Designing a nanobody against a bacterial ATP-binding cassette protein

The target is an ATP-binding cassette domain-containing protein from Bacilli, and the sequence used here may be just one domain of it. Its site is a largely hydrophobic surface where loops run alongside a short strand and parts of several helices.

Target sequence: MSIYLNNLQKKNKNIVLFNSLNFNIPNGLYRLVGKNGVGKSTLLKLISGLDTSYTGKIVISGKRCLYLDSYPIGISPFSIKENLEILFTTFSIVPNIIQWEKLESFFSGTLNTPYGKASLGTKMKLGLSLLFFDIWDVILIDETFSPIDTDSLQLIAEDLCIKSKKNDLSIIYVAHSLNNETLLTKSNILELQEGILSWKNTNLL

Starting nanobody: QVQLVESGGGLVQAGGSLRLSCAASGFTFPPYYMYWYRQAPGKEREWVAAINVGSSRIEYADSVKGRFTISRDNAKNTVYLQMNSLKPEDTAVYYCYVPDARLYWGQGTQVTVSA

Co-folded model of the target and the binder:
Amino acid sequence: MSIYLNNLQKKNKNIVLFNSLNFNIPNGLYRLVGKNGVGKSTLLKLISGLDTSYTGKIVISGKRCLYLDSYPIGISPFSIKENLEILFTTFSIVPNIIQWEKLESFFSGTLNTPYGKASLGTKMKLGLSLLFFDIWDVILIDETFSPIDTDSLQLIAEDLCIKSKKNDLSIIYVAHSLNNETLLTKSNILELQEGILSWKNTNLL
Amino acid sequence: QVQLVESGGGLVQAGGSLRLSCAASGFTFPPYYMYWYRQAPGKEREWVAAINVGSSRIEYADSVKGRFTISRDNAKNTVYLQMNSLKPEDTAVYYCYVPDARLYWGQGTQVTVSA
Repeated sequence: MSIYLNNLQKKNKNIVLFNSLNFNIPNGLYRLVGKNGVGKSTLLKLISGLDTSYTGKIVISGKRCLYLDSYPIGISPFSIKENLEILFTTFSIVPNIIQWEKLESFFSGTLNTPYGKASLGTKMKLGLSLLFFDIWDVILIDETFSPIDTDSLQLIAEDLCIKSKKNDLSIIYVAHSLNNETLLTKSNILELQEGILSWKNTNLL
Repeated sequence: QVQLVESGGGLVQAGGSLRLSCAASGFTFPPYYMYWYRQAPGKEREWVAAINVGSSRIEYADSVKGRFTISRDNAKNTVYLQMNSLKPEDTAVYYCYVPDARLYWGQGTQVTVSA
């Protein structure tokens, strides 16, 4: 499983973000780094298929892509659990008992709280809960971790690391500030600078 | 290719009405839920209304309850928002949203309510 970028060209208004970008991203766990405004979110949207205004080719091994951004989603008067059930029904997910126990722990007992009264961190966990299910070929996470508490981020980190060892999944995330040791040590680093992707080794691997 | 296209926004006087439409294309089956959100300048995007595929579960934000009506036409994969008794506080960009793996949002349609 891999993501191929072939002669990728992308412009936003008068700014060229990518000019003939060629890159191969194998299966694995990747932290995408770069300055704000360099095109990190644009690159993730292009890979996800949310943004089709480009030239060149983006080829992905597999068809099921999850893209999570920084906007909370949910129906305010519904409980967190009711909002989860809408998402699970949408994707034909039927959590078993063990999966519901993991979700209960992940939400720290707030499943019966109305979404509109929940903290931002709890609201953002709604989409992140989809990570716990083995239905994705590509996972793209765009600043979704920022409001998440330490214990919940550790659950996500452990799950992503386990999934990334499979030969059939690519995970790319953007996290401006990251203090989770598991993700910092287990993630390969991709750097985006002036329309160029490169592999990086840093003391923060 | 999934697309969400909003229309029907505009400038209206307080107390007036507008009808927003969102055409959803590229789905194999009618979406299970369709939502309206709005975002006023300098504010967070907020949920306005939701409707399920059978139109049997319909919910509104308290601020619009009794004034706004959500409906859908599954044959056209289109959701509507009838907005009556509009107030200046309803001024915002209104977004159509379908929960899905890629968090599909429309481009938005501007609603401006003058005093």

On the target, the strand C65 to L68 leads into a loop carrying I73, G74, I75, P77 and F78, followed by a helix with E82, I86, L87, T89, T90 and F91. S48, L50 and L130 lie nearby. The nanobody meets this surface with all three CDRs and part of its framework. Each variant is made from the working design, meaning the best so far, and compared with it. All structures and binding outcomes here come from computation, and none has been measured.

1. Y32S, in CDR1, is predicted to destabilize the complex severely. The nanobody's Y32 rests against I86 and T89 of the target helix, and with serine there the model finds no reliable binding arrangement. Serine keeps a hydroxyl but gives up the ring, so it probably leaves that patch of helix uncovered.

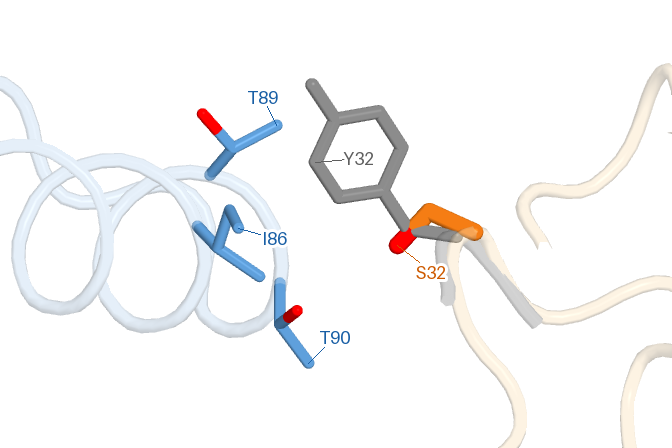
Y32S beside target I86, T89 and T90, with the old side chain in gray, the new one in orange and target residues in blue. Each close-up shows one of several predicted models, with close polar atoms joined by dashes; the text goes by what most predictions agree on, which may be fewer bonds.

2. Y35N, A50R and P99L, one in each CDR, together give a large predicted loss. Binder Y35 and A50 both lie against target I75, while P99 only grazes target L87 and T90. The variant cannot be placed with confidence. Surrounding an isoleucine with an amide and a long charged side chain is a plausible cause, though the three mutations cannot be separated.

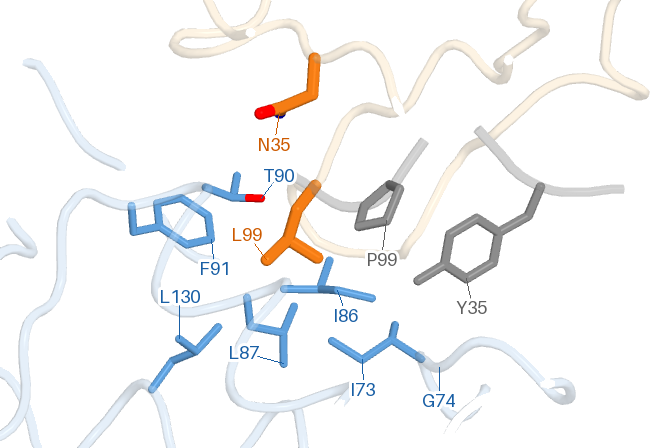
P99L and Y35N, with target I73, G74, L87 and T90 among the residues drawn.

3. With Y33I in CDR1 and R57Y in CDR2, the design ranks lower. Binder Y33 spans target I75, F78 and I86, bridging loop and helix, and R57 lies along F78. The new geometry is uncertain, but a shorter, branched isoleucine may be unable to make the same bridge.

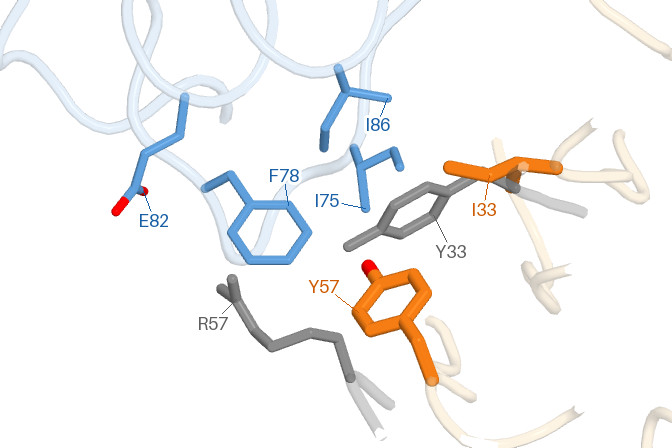
Y33I and R57Y near target I75, F78, E82 and I86.

4. A50T and E59D in CDR2, with Y97F in CDR3, reduce predicted binding. In the working design A50 touches target I75, E59 meets P77 and F78, and Y97 leans on I73. The mutations add a branch, shorten an acid and remove a hydroxyl, all facing one target loop. Without a dependable model of the variant, it is unclear which of these modest changes matters.

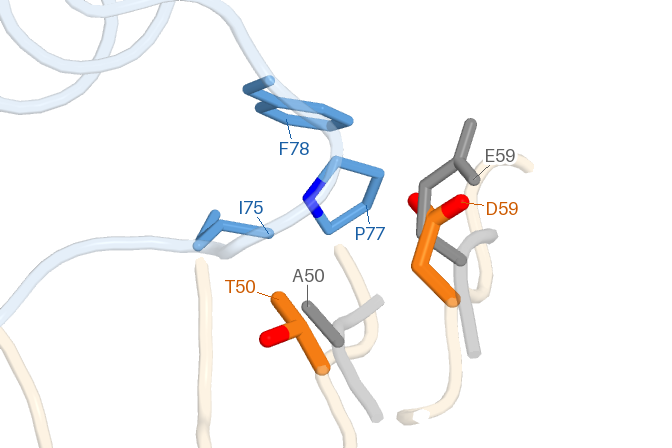
E59D and A50T alongside target I75, P77 and F78.

5. Y32W in CDR1 and Y104F in CDR3 leave predicted binding essentially unchanged. W32 covers target I86 and T89 as the tyrosine does, and F104 keeps the contact with target L50. This suggests that an aromatic face is enough at both positions and that neither hydroxyl is essential. The starting sequence remains the working design.

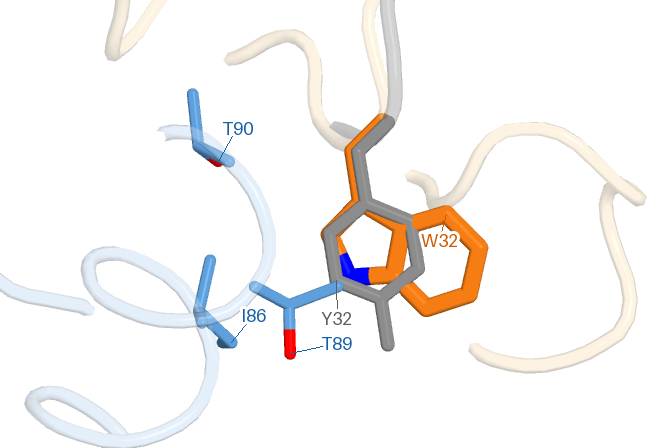
Y32W with target I86, T89 and T90.

6. E59Y alone, in CDR2, makes the nanobody much less likely to bind, by the model. The glutamate sits against target P77 and F78, and the tyrosine variant has no convincing docked position. Aromatic rings often pair well with proline and phenylalanine, so the likely difficulty is a lack of room for a rigid ring.

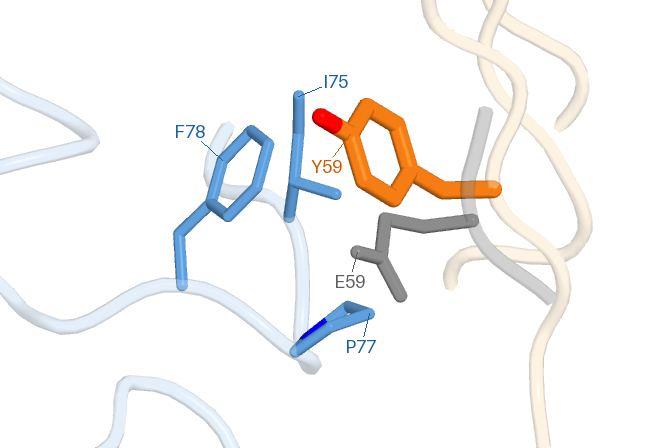
E59Y next to target I75, P77 and F78.

7. D100S, in CDR3, improves predicted binding. Both side chains only skim target T90 and F91, but nearby the binder's L103 exchanges its contact with target L68 for one with F91. Removing a charge beside a hydrophobic surface may help, or CDR3 may simply settle differently. This variant becomes the working design.

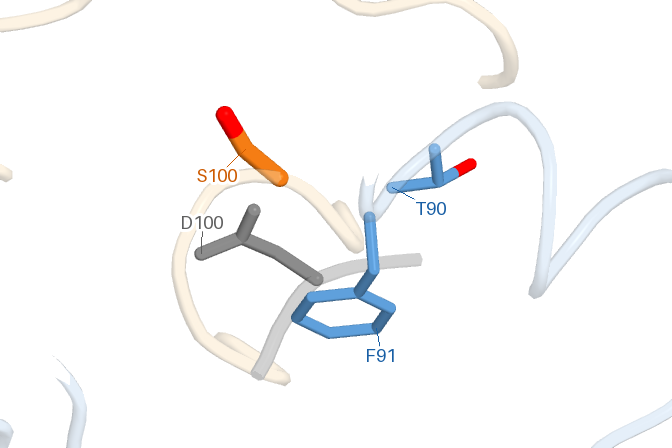
D100S and target residues T90 and F91.

8. R57S in CDR2 with S100L in CDR3 gives a predicted loss. S57 hardly reaches target F78, which the arginine lies along, and L100 engages target T90 and F91 no more than serine does. Elsewhere, binder P99 gains a contact with T90, R102 moves from target L50 to C65, and W105 loses a hydrogen bond to target D69. Uncovering F78 and disturbing CDR3 could both contribute.

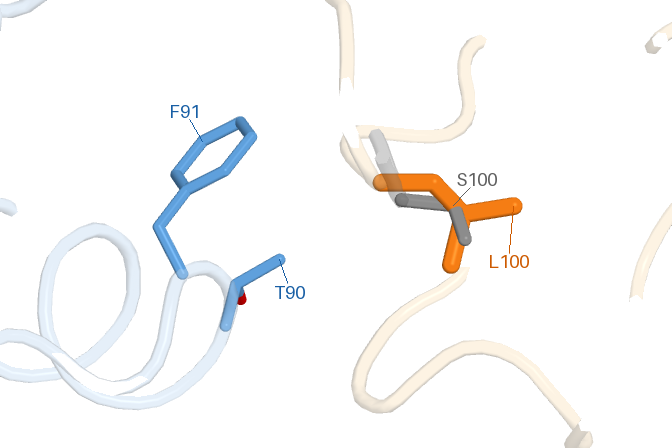
S100L beside target T90 and F91.

9. The variant with Y35R in CDR1 and S100F and L103F in CDR3 ranks far lower. The contacts do not readily explain this. R35 still touches target I75 and, like framework Y37, gains a hydrogen bond to the backbone of I73. F103 reaches into a pocket of target L68, I73, L87, F91 and L130, F100 stays peripheral, and binder E59 loses a contact with I75. The cost may lie in burying arginine's charge or in the bulk at position 100.

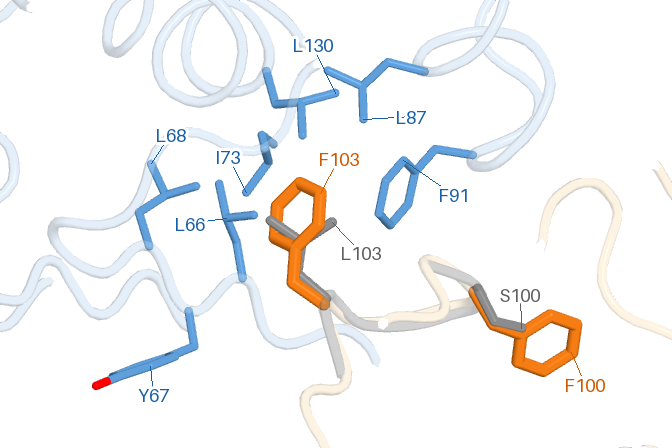
L103F and S100F, with target residues including L68, I73, L87, F91 and L130.

10. Y33H in CDR1 and R102G in CDR3 sharply reduce predicted binding. In the working design, Y33 covers target I75 and I86, while R102 hydrogen-bonds to the backbone of target S48 and touches L50. The variant's placement is unreliable. Histidine offers a smaller, more polar ring, and glycine removes a side chain and may loosen CDR3, so either could be responsible.

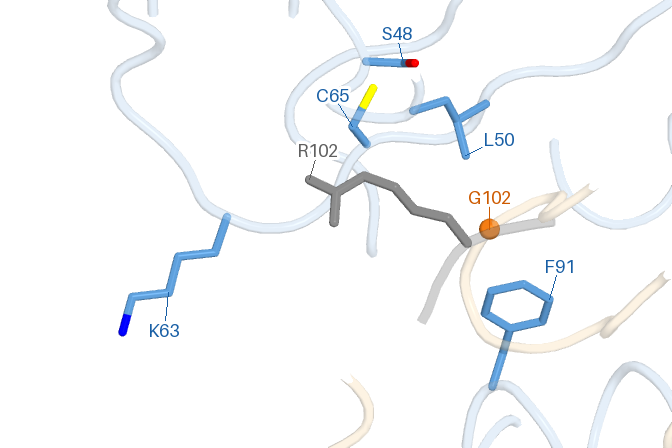
R102G near target S48, L50 and C65, with the variant superimposed on the earlier design's pose.

11. Pairing Y32V with Y33F in CDR1 is predicted to destabilize the complex greatly. The two tyrosines together cover target I75, I86 and T89, and no trustworthy arrangement emerges once they are replaced. A need for a ring at position 32 would fit the serine and tryptophan variants, although the missing hydroxyl at 33 may also count.

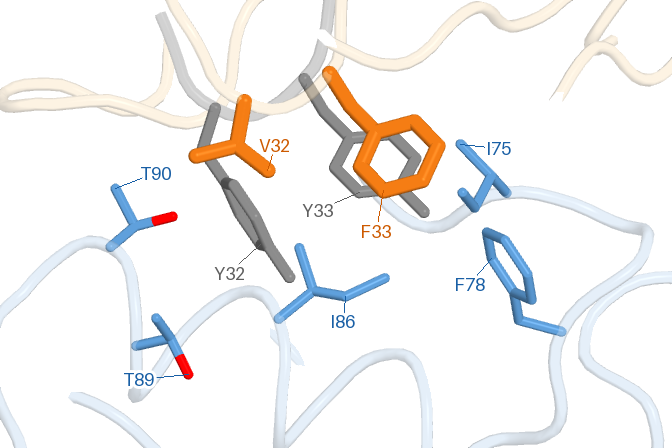
Y33F and Y32V with target I75, F78, I86, T89 and T90.

12. P99F, in CDR3, produces a large predicted loss on its own. The proline makes only glancing contact with target T90, yet the model cannot settle on a complex for the variant. Proline may hold CDR3 in shape, or larger residues may not fit, and either reading agrees with the earlier variant containing P99L.

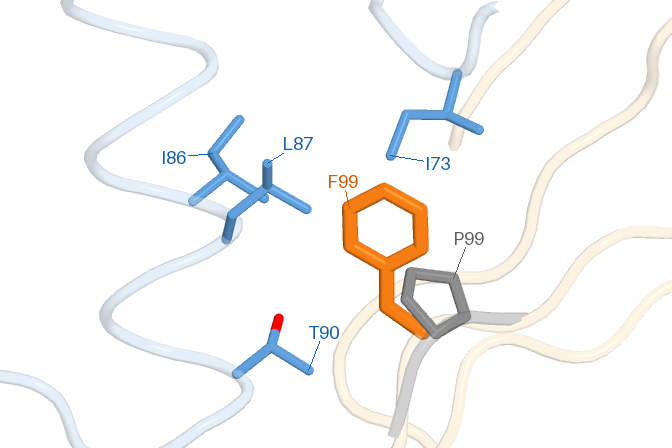
P99F among target I73, I86, L87 and T90.

13. With A101S and L103R in CDR3, the nanobody is far less likely to bind, by the model. A101 sits at the fringe of target C65, F91 and W136, and L103 rests on F91. The new contacts cannot be assigned, but arginine at 103 would bring a charge toward a hydrophobic pocket, which seems more costly than a serine at the edge.

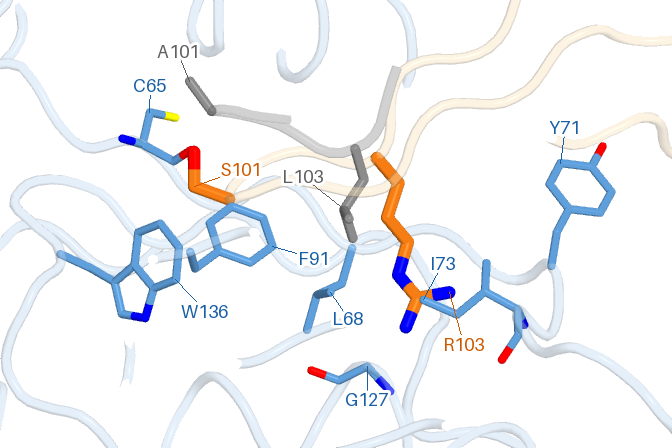
L103R and A101S near target C65, L68, I73 and F91, with the variant overlaid on the earlier design's pose.

14. Y97K, at the base of CDR3, ranks much lower. The tyrosine lies against target I73, and the lysine variant has no well-defined binding mode. A flexible, charged side chain is presumably a poor substitute for a flat ring over isoleucine.

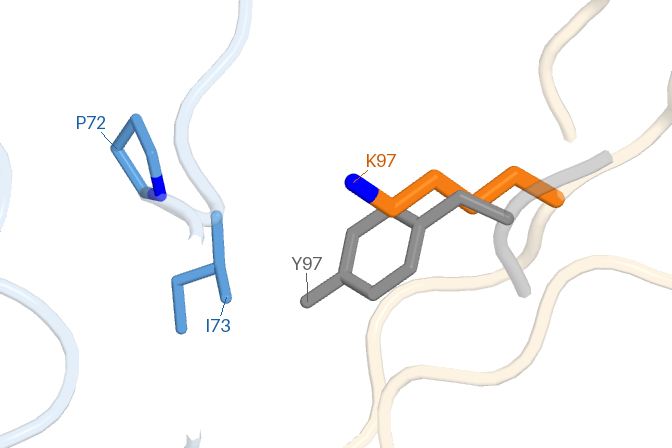
Y97K beside target P72 and I73.

15. E59A in CDR2 and R102N in CDR3 bring a large predicted gain. A59 keeps the contact with target F78 while giving up I75 and P77. N102 leaves target S48 and L50 to hydrogen-bond with the backbone of C65 and Y67, a natural role for an amide beside a strand. Binder R57 also gains a salt bridge to target E82, perhaps because E59 no longer competes for it, and Y37 gains a hydrogen bond to the backbone of target I73. Neither mutation can be credited alone, and both enter the working design.

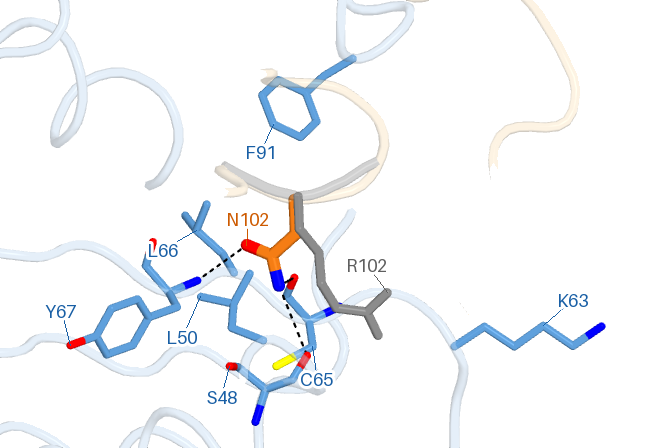
R102N with target residues including S48, L50, C65 and Y67.

16. Combining R57K in CDR2 with S100G and L103Y in CDR3 strongly reduces predicted binding. K57 keeps the charge but loses the salt bridge to target E82 and most of the contact with F78. Y103 no longer meets target F91 and merely brushes L50, possibly because its hydroxyl is unwelcome in the pocket. G100 remains marginal, while binder N102 loses its bond to target Y67 and Q1 its contact with target T52.

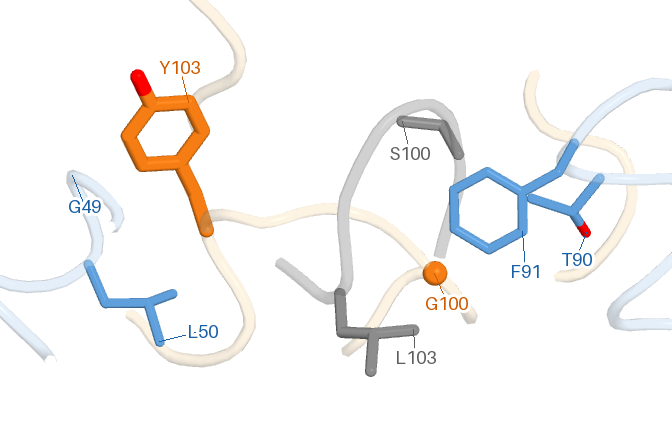
L103Y and S100G near target G49, L50, T90 and F91, with the old binder superimposed on the new pose.

17. S100A, A101D and L103F, all in CDR3, are predicted to stabilize the complex. Where leucine rests on target F91, F103 nestles among L66, L68, I73, L87, F91 and L130. A100 and D101 stay at the margin, and binder W105 loses its hydrogen bond to target D69. Filling the pocket is the likeliest explanation, though no variant isolates it. If so, the loss in variant 9 comes from the mutations accompanying F103 there. The working design takes on all three new mutations.

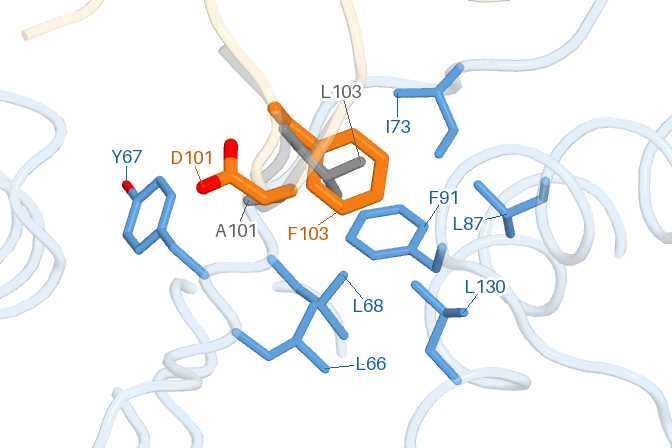
L103F and A101D with target L66, Y67, L68, I73, L87, F91 and L130.

18. N102A, F103M and Y104N, consecutive in CDR3, rank lower together. In the working design N102 now lies against target L50, as does Y104, and both replacements keep that contact. M103 stays in the pocket, adding target Y67 but losing L66 and L87. Binder Y37, P99 and W105 gain contacts with target I73, L87 and D69 respectively, so the contacts alone do not settle the cause. Methionine may fill the pocket less snugly, and the smaller neighbours may cover L50 less well. These mutations are not kept.

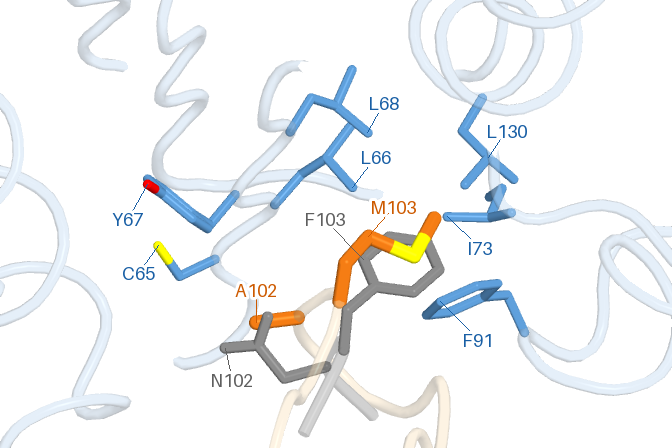
F103M and N102A, with target L66, Y67, L68, F91 and L130 among the residues drawn.

The best design overall is variant 17, which ranks far higher than the starting nanobody and differs from it by E59A, D100A, A101D, R102N and L103F. Its interface is predicted with confidence.

Final nanobody: QVQLVESGGGLVQAGGSLRLSCAASGFTFPPYYMYWYRQAPGKEREWVAAINVGSSRIAYADSVKGRFTISRDNAKNTVYLQMNSLKPEDTAVYYCYVPADNFYWGQGTQVTVSA

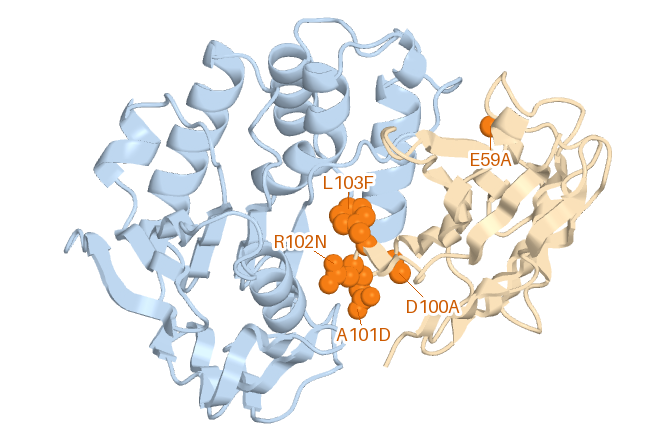
The whole final complex, with the target in pale blue, the nanobody in pale orange and the side chains that differ from the start as orange spheres.

The predictions favor a binder that covers this target's hydrophobic residues with aromatic rings. Phenylalanine at binder position 103 fills the pocket between the target's strand and helices. Tyrosine, or apparently tryptophan, at 32 covers target I86 and T89, and tyrosine or phenylalanine at 104 covers L50. Binder Y33, Y35, W47 and the small A50 surround target I75, while Y97 covers I73. Polar interactions complete the interface, with binder R57 pairing with target E82 while lying along F78, and Y37 bonding to the backbone of the target loop.

Between these anchors, the predictions favor compact residues: alanine at 59, proline at 99, serine or alanine at 100 and asparagine at 102. Single mutations argue against serine at 32, a bulky ring at 59 or 99, and lysine at 97. Combined mutations suggest, less directly, avoiding arginine at 35, 50 or 103, tyrosine at 103, large side chains at 100, and replacement of Y33 or R57.